Mutations in a minibinder against an HTH LytTR-type domain-containing protein

The surface that the binder covers combines nonpolar helical side chains, charged residues and loops with accessible backbone groups. It belongs to an HTH LytTR-type domain-containing protein from Bacteroidales, and the sequence shown may be one domain of it.

Target sequence: MCQNKSIMATGFLYLNTRNELIRLDCSKIVYMEGDGNYTNIVLVNKQKVAVCMNLSNMQQFISESLRERASIFARIGKRFIVNLNFIYKVQPLLQSLVVTDGVHFTFQLGISKEALKQLKDILVGRVPDRTQINVG

The binder is a helical miniprotein of 89 residues.

Starting sequence: MTPQEKLRKALENPEFRRLLEEYMMEHGILLGQLFNAKSPEEYRRKLRELIKAARKYAKKFAKYPGGDVFEQQVLQWIEIFEAAEKAQQ

Backbone model:
Amino acid sequence: MCQNKSIMATGFLYLNTRNELIRLDCSKIVYMEGDGNYTNIVLVNKQKVAVCMNLSNMQQFISESLRERASIFARIGKRFIVNLNFIYKVQPLLQSLVVTDGVHFTFQLGISKEALKQLKDILVGRVPDRTQINVG
Amino acid sequence: MTPQEKLRKALENPEFRRLLEEYMMEHGILLGQLFNAKSPEEYRRKLRELIKAARKYAKKFAKYPGGDVFEQQVLQWIEIFEAAEKAQQ
Repeated sequence: MCQNKSIMATGFLYLNTRNELIRLDCSKIVYMEGDGNYTNIVLVNKQKVAVCMNLSNMQQFISESLRERASIFARIGKRFIVNLNFIYKVQPLLQSLVVTDGVHFTFQLGISKEALKQLKDILVGRVPDRTQINVG
Repeated sequence: MTPQEKLRKALENPEFRRLLEEYMMEHGILLGQLFNAKSPEEYRRKLRELIKAARKYAKKFAKYPGGDVFEQQVLQWIEIFEAAEKAQQ
């Protein structure tokens, strides 16, 4: 049975680890960065939440937990999952992705030239071939 | 008002916060579907859906005190999508 619009408008990610339950509003997540067996989740208020889960497992968990809503997040390069709503500058030659809400935060993420070229191609209207930069 | 004051004014309103959450979810899902498009025609269709949704929310944001900061961000997205649509020919 399909969820109503009010439920779809309020997406939450529930991270249940051995030591805690963490409830995150997906609209408040800016990006996630892999660090070995950990993922650092960065929020719009600049707080960081460390979760003992590698980035690939986090990607799978998001896909299973959020289903359709997981589409707001995309795996970009090997180390990042990014909330697509916050993308501001895609600079492949500088190996830089800039994300911002326009007022409160601006983060610069170091990402490979190849991954950023693929992202830029999608945004400028070039249909990607077989490589996908996506979560879910 | 400065952009920061406008942001604060808009975000202190619970009704605006709910509207922003709705926008973020709809816009983000459509962006993800664009990235997953399997054909040039599906890609163009998602661009049109993105533009239509973006225009709807830009109008809604503009009605709230301080909401023009978010409206401006949405208008920048529309410029990108319209340019991409033209590039698709």

All structures and effects on binding here are computed rather than measured, and they may be mistaken. Each design adds one mutation to the reference, meaning the best design so far, and is compared with it. The starting sequence is the first reference, and mutations always refer to the binder.

1. Problem: What does p.Leu31Ala do in helix 2? Solution: It is predicted to weaken binding greatly and is dropped. Leu31 rests against target Leu84, whereas the alanine design has no reliably modelled position on the target. The shorter side chain probably removes an important hydrophobic contact.

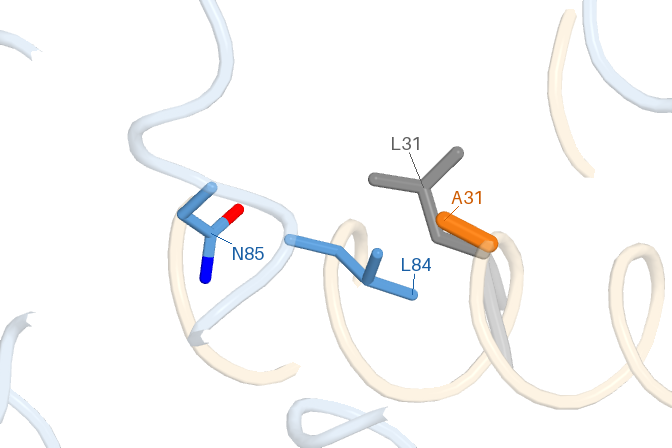
Close-up of p.Leu31Ala, with the old side chain gray, the new one orange and target Leu84 and Asn85 blue. Throughout, dashed lines are the polar contacts of just the one model drawn; the text follows the consensus of the predictions, so the two can differ.

2. Problem: How does p.Gly28His, in the same helix, compare? Solution: It scores far below the reference, which stays. Gly28 only grazes target Ser71, Ile72 and Asn85, but with histidine the binding arrangement becomes uncertain. Glycine may allow a close approach that leaves no room for a ring.

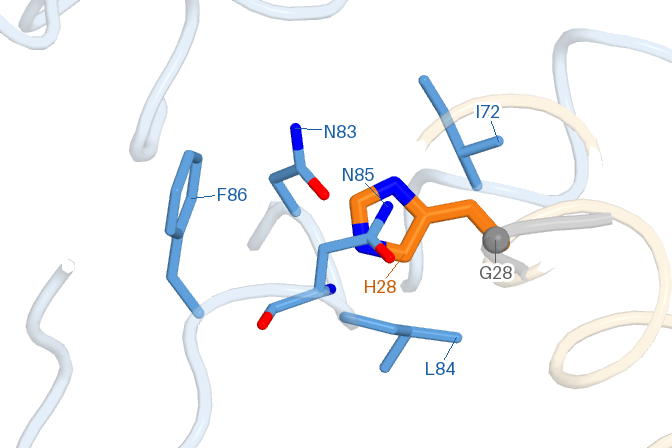
The p.Gly28His variant laid onto the earlier design's pose, with target Ile72, Leu84 and Asn85.

3. Problem: What follows from p.Gln4Ile in helix 1? Solution: Predicted affinity is about the same, and glutamine stays. Gln4 brushes target Val103, while isoleucine makes no lasting contact. So light a touch appears to contribute little.

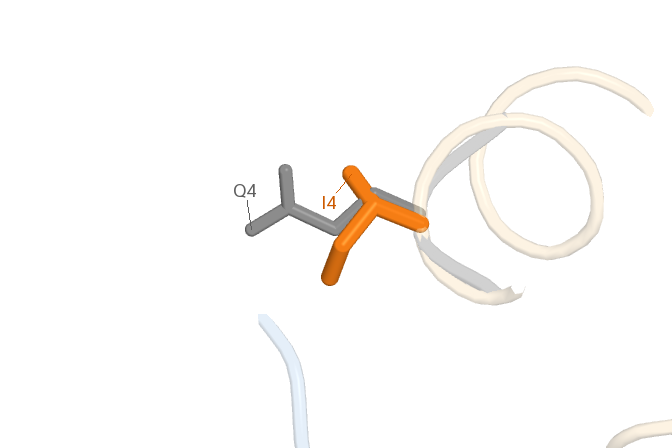
The p.Gln4Ile site, with the old binder laid onto the new pose and no target residue close enough to draw.

4. Problem: Does p.Asn36Ile in helix 2 alter predicted binding? Solution: Hardly at all, so the reference stands. Asn36 skims target Asn134, and isoleucine finds no consistent partner. Added hydrophobicity presumably offers little without a surface to bury it against.

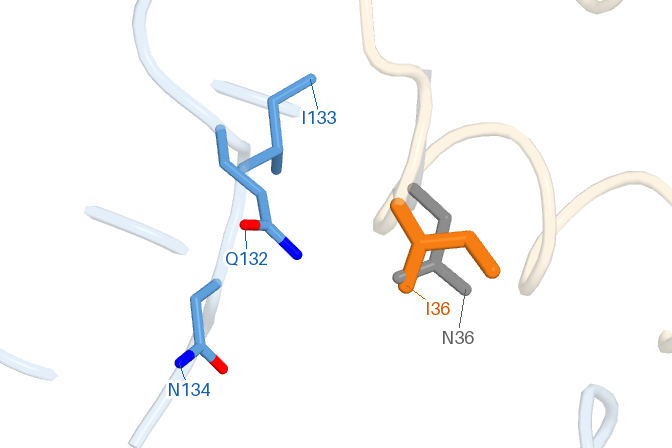
The p.Asn36Ile site with target Gln132, Ile133 and Asn134.

5. Problem: How does p.Phe35Leu in helix 2 fare? Solution: It brings a large predicted gain and becomes the reference. Phe35 lies against target Leu84, Leu119, Ile122 and Leu123, and leucine retains all but Leu123 in this model. The smaller, branched side chain may fit this nonpolar patch more comfortably than a rigid ring, although the contacts alone do not explain the size of the gain.

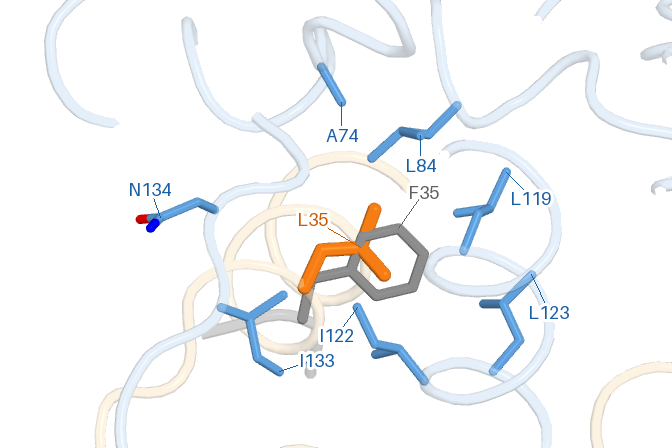
The p.Phe35Leu site with target Leu84, Leu119, Ile122 and Leu123.

6. Problem: What is the effect of p.Ala87Lys in helix 4? Solution: It is predicted to improve binding and is carried forward. Ala87 scarcely reaches target Val124 and Gly125. Lysine hydrogen-bonds to the Val124 backbone and rests on Gly125, which apparently outweighs having the like charge of target Arg126 nearby.

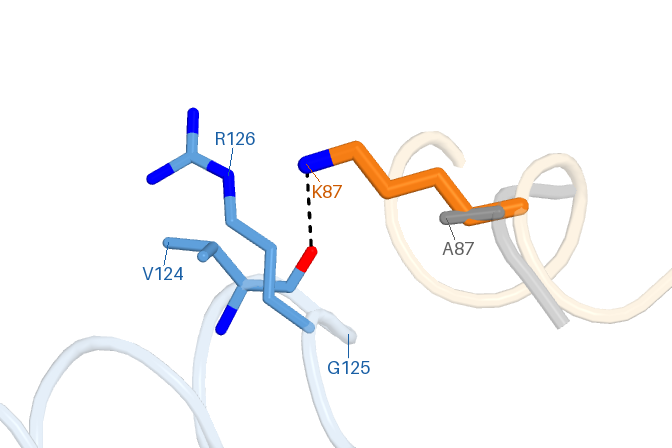
The p.Ala87Lys site with target Val124, Gly125 and Arg126.

7. Problem: What happens with p.Met25Arg in helix 2? Solution: Predicted affinity is much lower, so methionine stays. Met25 lies along target Arg69, whereas arginine only brushes target Arg69 and Ile72. Binder Met24 also loses contact with target Ser27. Repulsion between the arginines, together with lost packing, is a plausible cause.

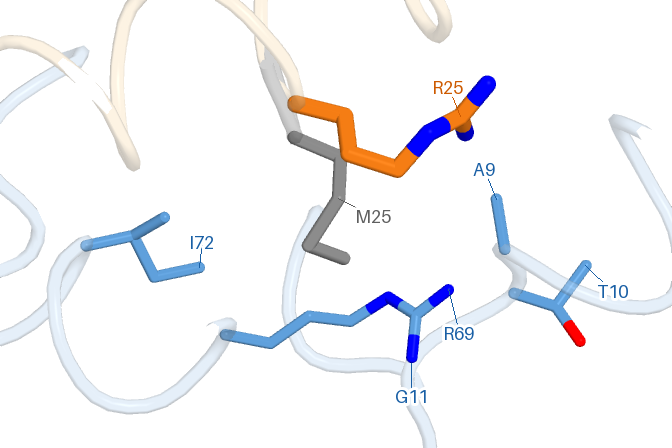
The p.Met25Arg site with target Ala9, Arg69 and Ile72.

8. Problem: Where does p.Glu22Ser, also in helix 2, rank? Solution: It scores roughly level with the reference and is not kept. Neither glutamate nor serine holds a steady contact with the target here, which may be why removing the charge matters little.

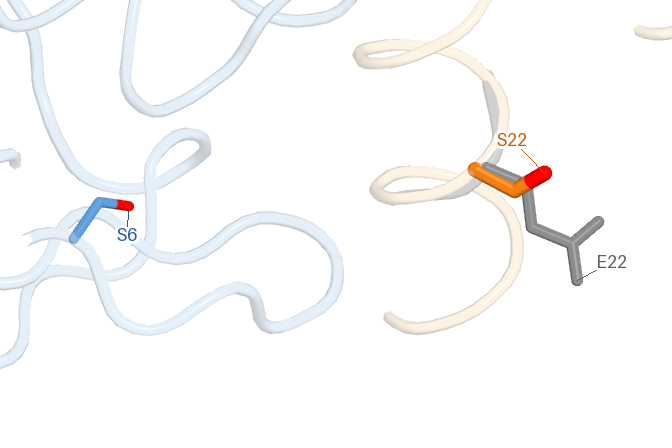
The p.Glu22Ser site with target Ser6.

9. Problem: What does p.Tyr43Asn do in helix 3? Solution: It causes a large predicted loss and is discarded. Tyr43 hydrogen-bonds to the backbone of target Ile122 and Gly125 and presses against both, as well as Val127. The asparagine design cannot be placed with confidence. Though polar, asparagine is probably too short to replace these interactions.

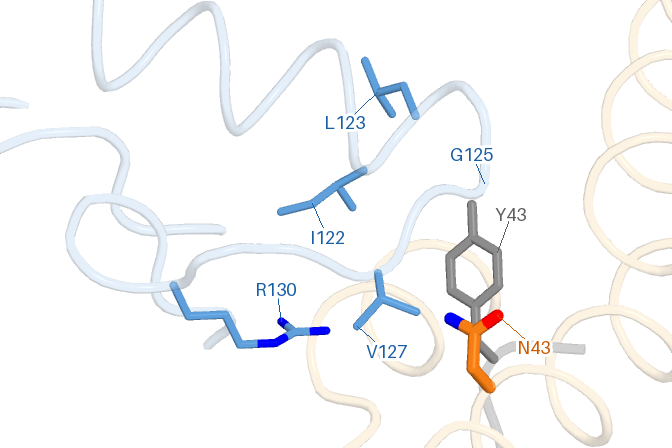
The p.Tyr43Asn site with target Ile122, Gly125 and Val127.

10. Problem: How does p.Tyr43Phe fare at the same position? Solution: It is predicted to impair binding severely, and tyrosine stays. Phenylalanine keeps the ring but lacks the hydroxyl for bonding to the backbone of target Ile122 and Gly125, and no dependable complex emerges. Taken with the asparagine result, this suggests that the site needs a hydrogen-bonding group held at tyrosine's reach.

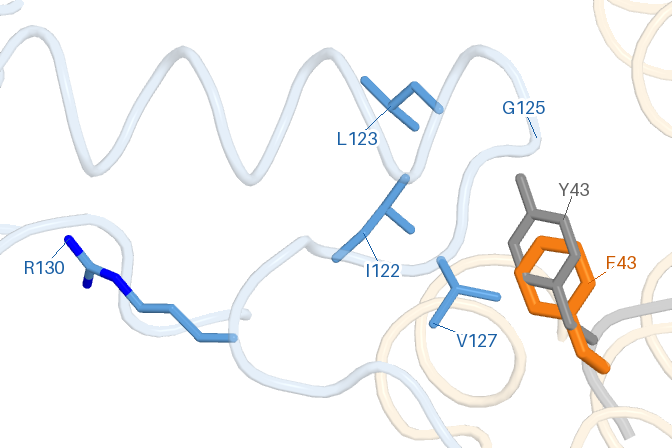
The p.Tyr43Phe site with target Ile122, Gly125 and Val127.

11. Problem: What follows from p.Ala84Leu in helix 4? Solution: The design scores far below the reference and is set aside. Ala84 sits against target Val124, while leucine leaves the binder's placement uncertain. A methyl group may already fill the available space, so that a larger side chain pushes the surfaces apart.

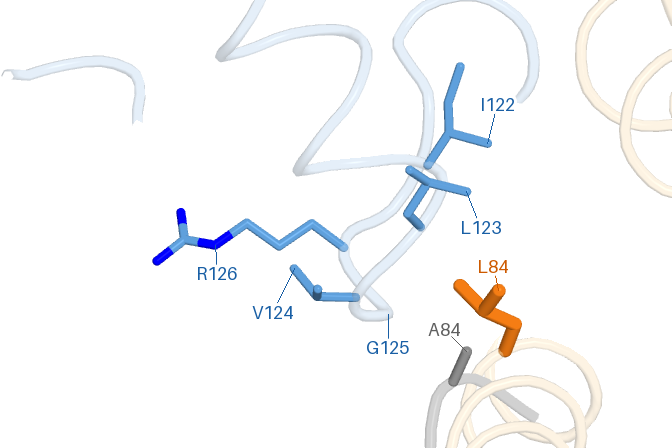
The p.Ala84Leu site with target Leu123, Val124 and Gly125.

12. Problem: What is the effect of p.Met25Glu in helix 2? Solution: Predicted affinity is essentially unchanged, and methionine remains. Glutamate preserves the packing against target Arg69 and adds a salt bridge to it. Binder Ile29 gains contact with target Ile72 and binder Leu35 with target Ile133, while binder Met24 loses target Ser27. The cost of stripping water from the charges may offset the bridge. Tolerance of glutamate but not arginine fits the idea of repulsion by Arg69.

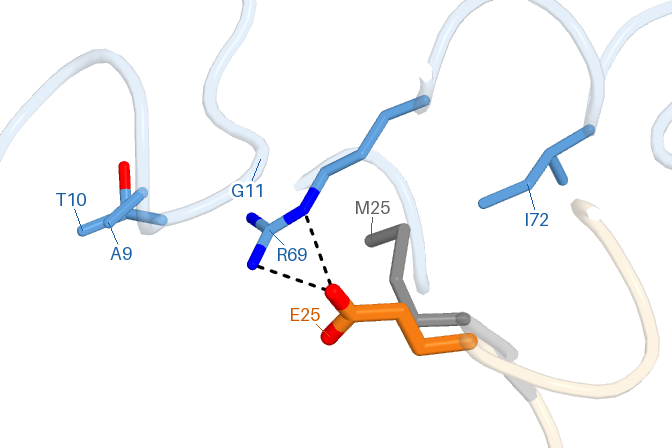
The p.Met25Glu site with target Ala9, Arg69 and Ile72.

13. Problem: Does p.Glu22Arg in helix 2 alter predicted binding? Solution: There is no appreciable change, and the reference stands. Arginine, like glutamate, has no regular partner on the target. With acidic, neutral and basic residues ranking alike, charge at this position seems unimportant.

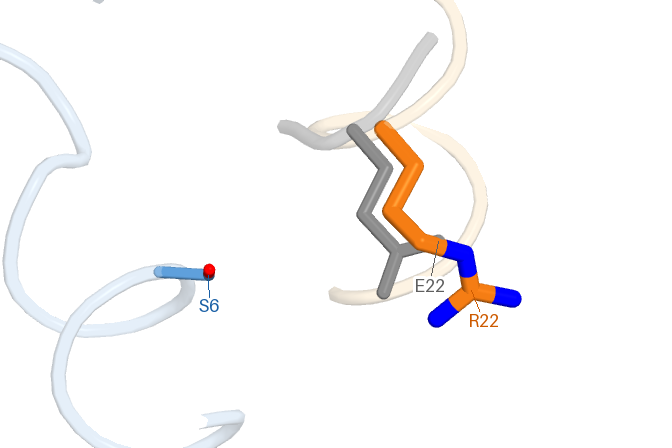
The p.Glu22Arg site with target Ser6.

14. Problem: How does p.Ile29Lys in helix 2 compare? Solution: It is predicted to weaken binding and is not adopted. Ile29 lies against target Glu68 and Arg69. Lysine keeps the Glu68 contact, adds a salt bridge to it and makes a backbone hydrogen bond to target Ser71, but gives up Arg69. Binder Met25 gains target Ile72, while binder Tyr43 loses its packing against target Ile122. The new polar interactions apparently fail to repay the lost packing.

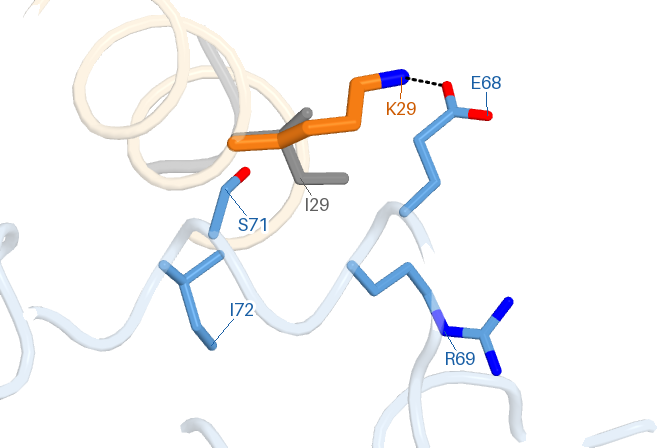
The p.Ile29Lys site with target Glu68, Arg69, Ser71 and Ile72.

15. Problem: What happens with p.Phe70Arg in helix 4? Solution: It is predicted to strengthen binding greatly and becomes the reference. Phe70 has no persistent target contact, whereas arginine hydrogen-bonds to the backbone of target Asp101. Binder Leu11 also comes to rest on target Val103, and binder Met25 on target Ile72. The long hydrogen-bond donor may secure this loop and help the wider interface settle.

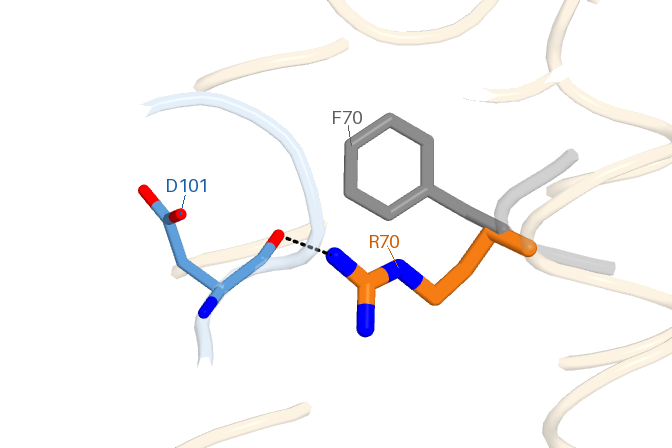
The p.Phe70Arg site with target Asp101.

16. Problem: Where does p.Lys38His, in the loop after helix 2, rank? Solution: It scores about even with the reference, so lysine stays. A glancing contact with target Thr131 gives way to one with target Arg130, and binder Met25 loses target Ile72. None of these contacts appears decisive.

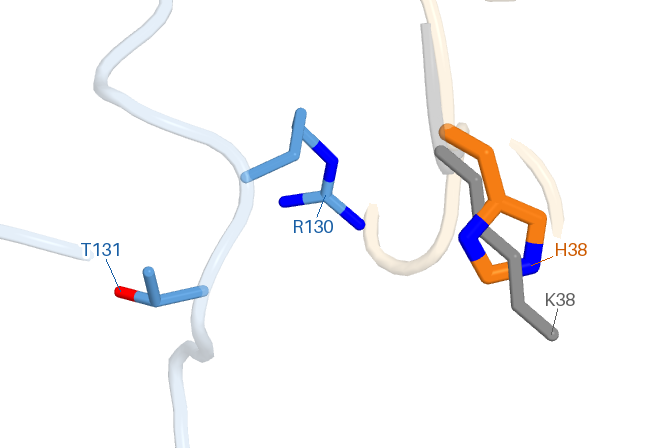
The p.Lys38His site with target Arg130 and Thr131.

17. Problem: What does p.Gln4Thr do in helix 1? Solution: Predicted binding is much the same, and the mutation is not kept. In the current reference, Gln4 hydrogen-bonds to the backbone of target Val103. Threonine bonds to that of neighbouring Gly102 instead. This may be an even exchange, although the earlier tolerance of isoleucine suggests that the position contributes little.

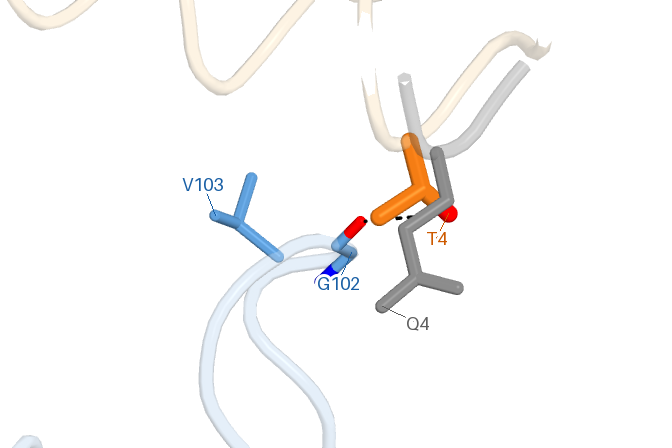
The p.Gln4Thr site with target Gly102 and Val103.

18. Problem: How does p.Leu7Trp in helix 1 fare? Solution: Predicted affinity is lower, so leucine remains. Leu7 nestles against target Gly102 and Val103. Tryptophan contacts target Val103 and His104, with a hydrogen bond to the latter. However, binder Leu11 loses target Val103, binder Leu35 loses target Leu123, which it touches in the reference, and binder Arg70 loses its bond to target Asp101. The bulky ring probably shifts the binder at the expense of these contacts.

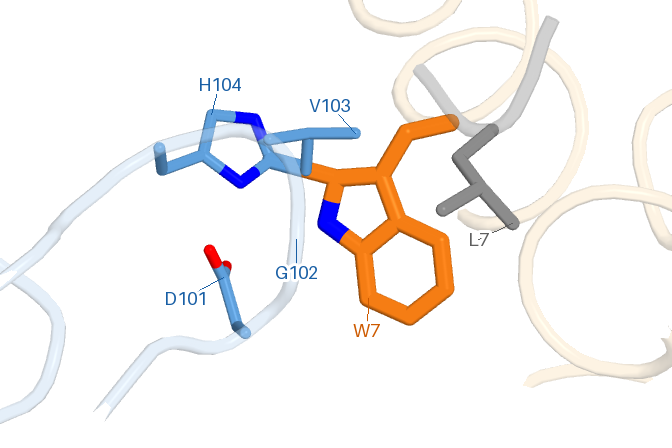
The p.Leu7Trp site with target Asp101, Gly102, Val103 and His104.

19. Problem: What follows from p.Arg8Gln in helix 1? Solution: There is no clear predicted gain or loss, and arginine stays. Both side chains lean on target Val103, suggesting that this contact does not need a charge. Binder Asn36 picks up target Val135 without evident benefit.

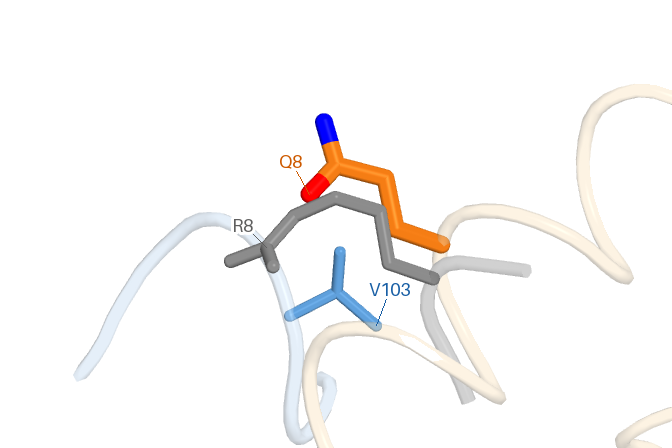
The p.Arg8Gln site with target Val103.

The best overall is design 15, which carries p.Phe35Leu, p.Ala87Lys and p.Phe70Arg. Its predicted affinity is far higher than that of the starting design, and its interface is modelled with confidence.

Final sequence: MTPQEKLRKALENPEFRRLLEEYMMEHGILLGQLLNAKSPEEYRRKLRELIKAARKYAKKFAKYPGGDVREQQVLQWIEIFEAAEKKQQ

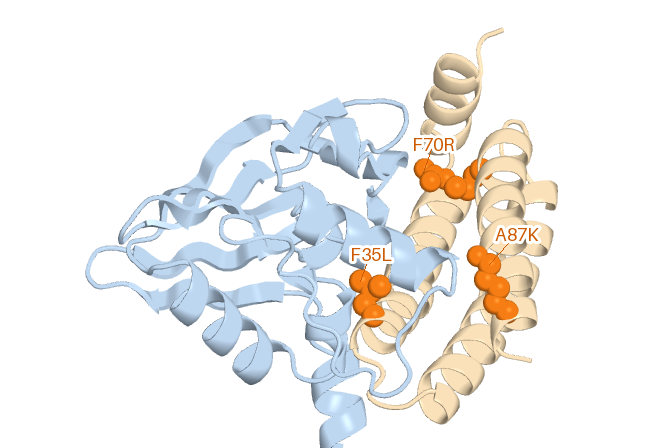
The whole final complex, with the target pale blue, the binder pale orange and the side chains that differ from the start as orange spheres.

Against this target, the predictions favor closely fitted nonpolar side chains on the patch formed by target Leu84, Leu119, Ile122 and Leu123. Leucine suits binder position 31 far better than alanine, and position 35 far better than phenylalanine. Small residues are preferred at binder Gly28 and Ala84, where the surfaces seem to meet closely. Binder Met24, Trp77 and Ile80 add packing in the final model, but their individual importance is untested.

The predictions also favor long side chains that hydrogen-bond to the target's backbone: binder Tyr43 to target Ile122 and Gly125, binder Arg70 to target Asp101, and binder Lys87 to target Val124. Beside target Arg69, methionine or glutamate serves at binder position 25 and isoleucine at 29, while leucine at 7 fits the loop around target Val103. Binder positions 4, 8, 22, 36 and 38 tolerate the substitutions tried. The models argue against positive charge at 25 or 29, extra bulk at 7, 28 or 84, a shortened side chain at 31, and loss of the tyrosine hydroxyl at 43.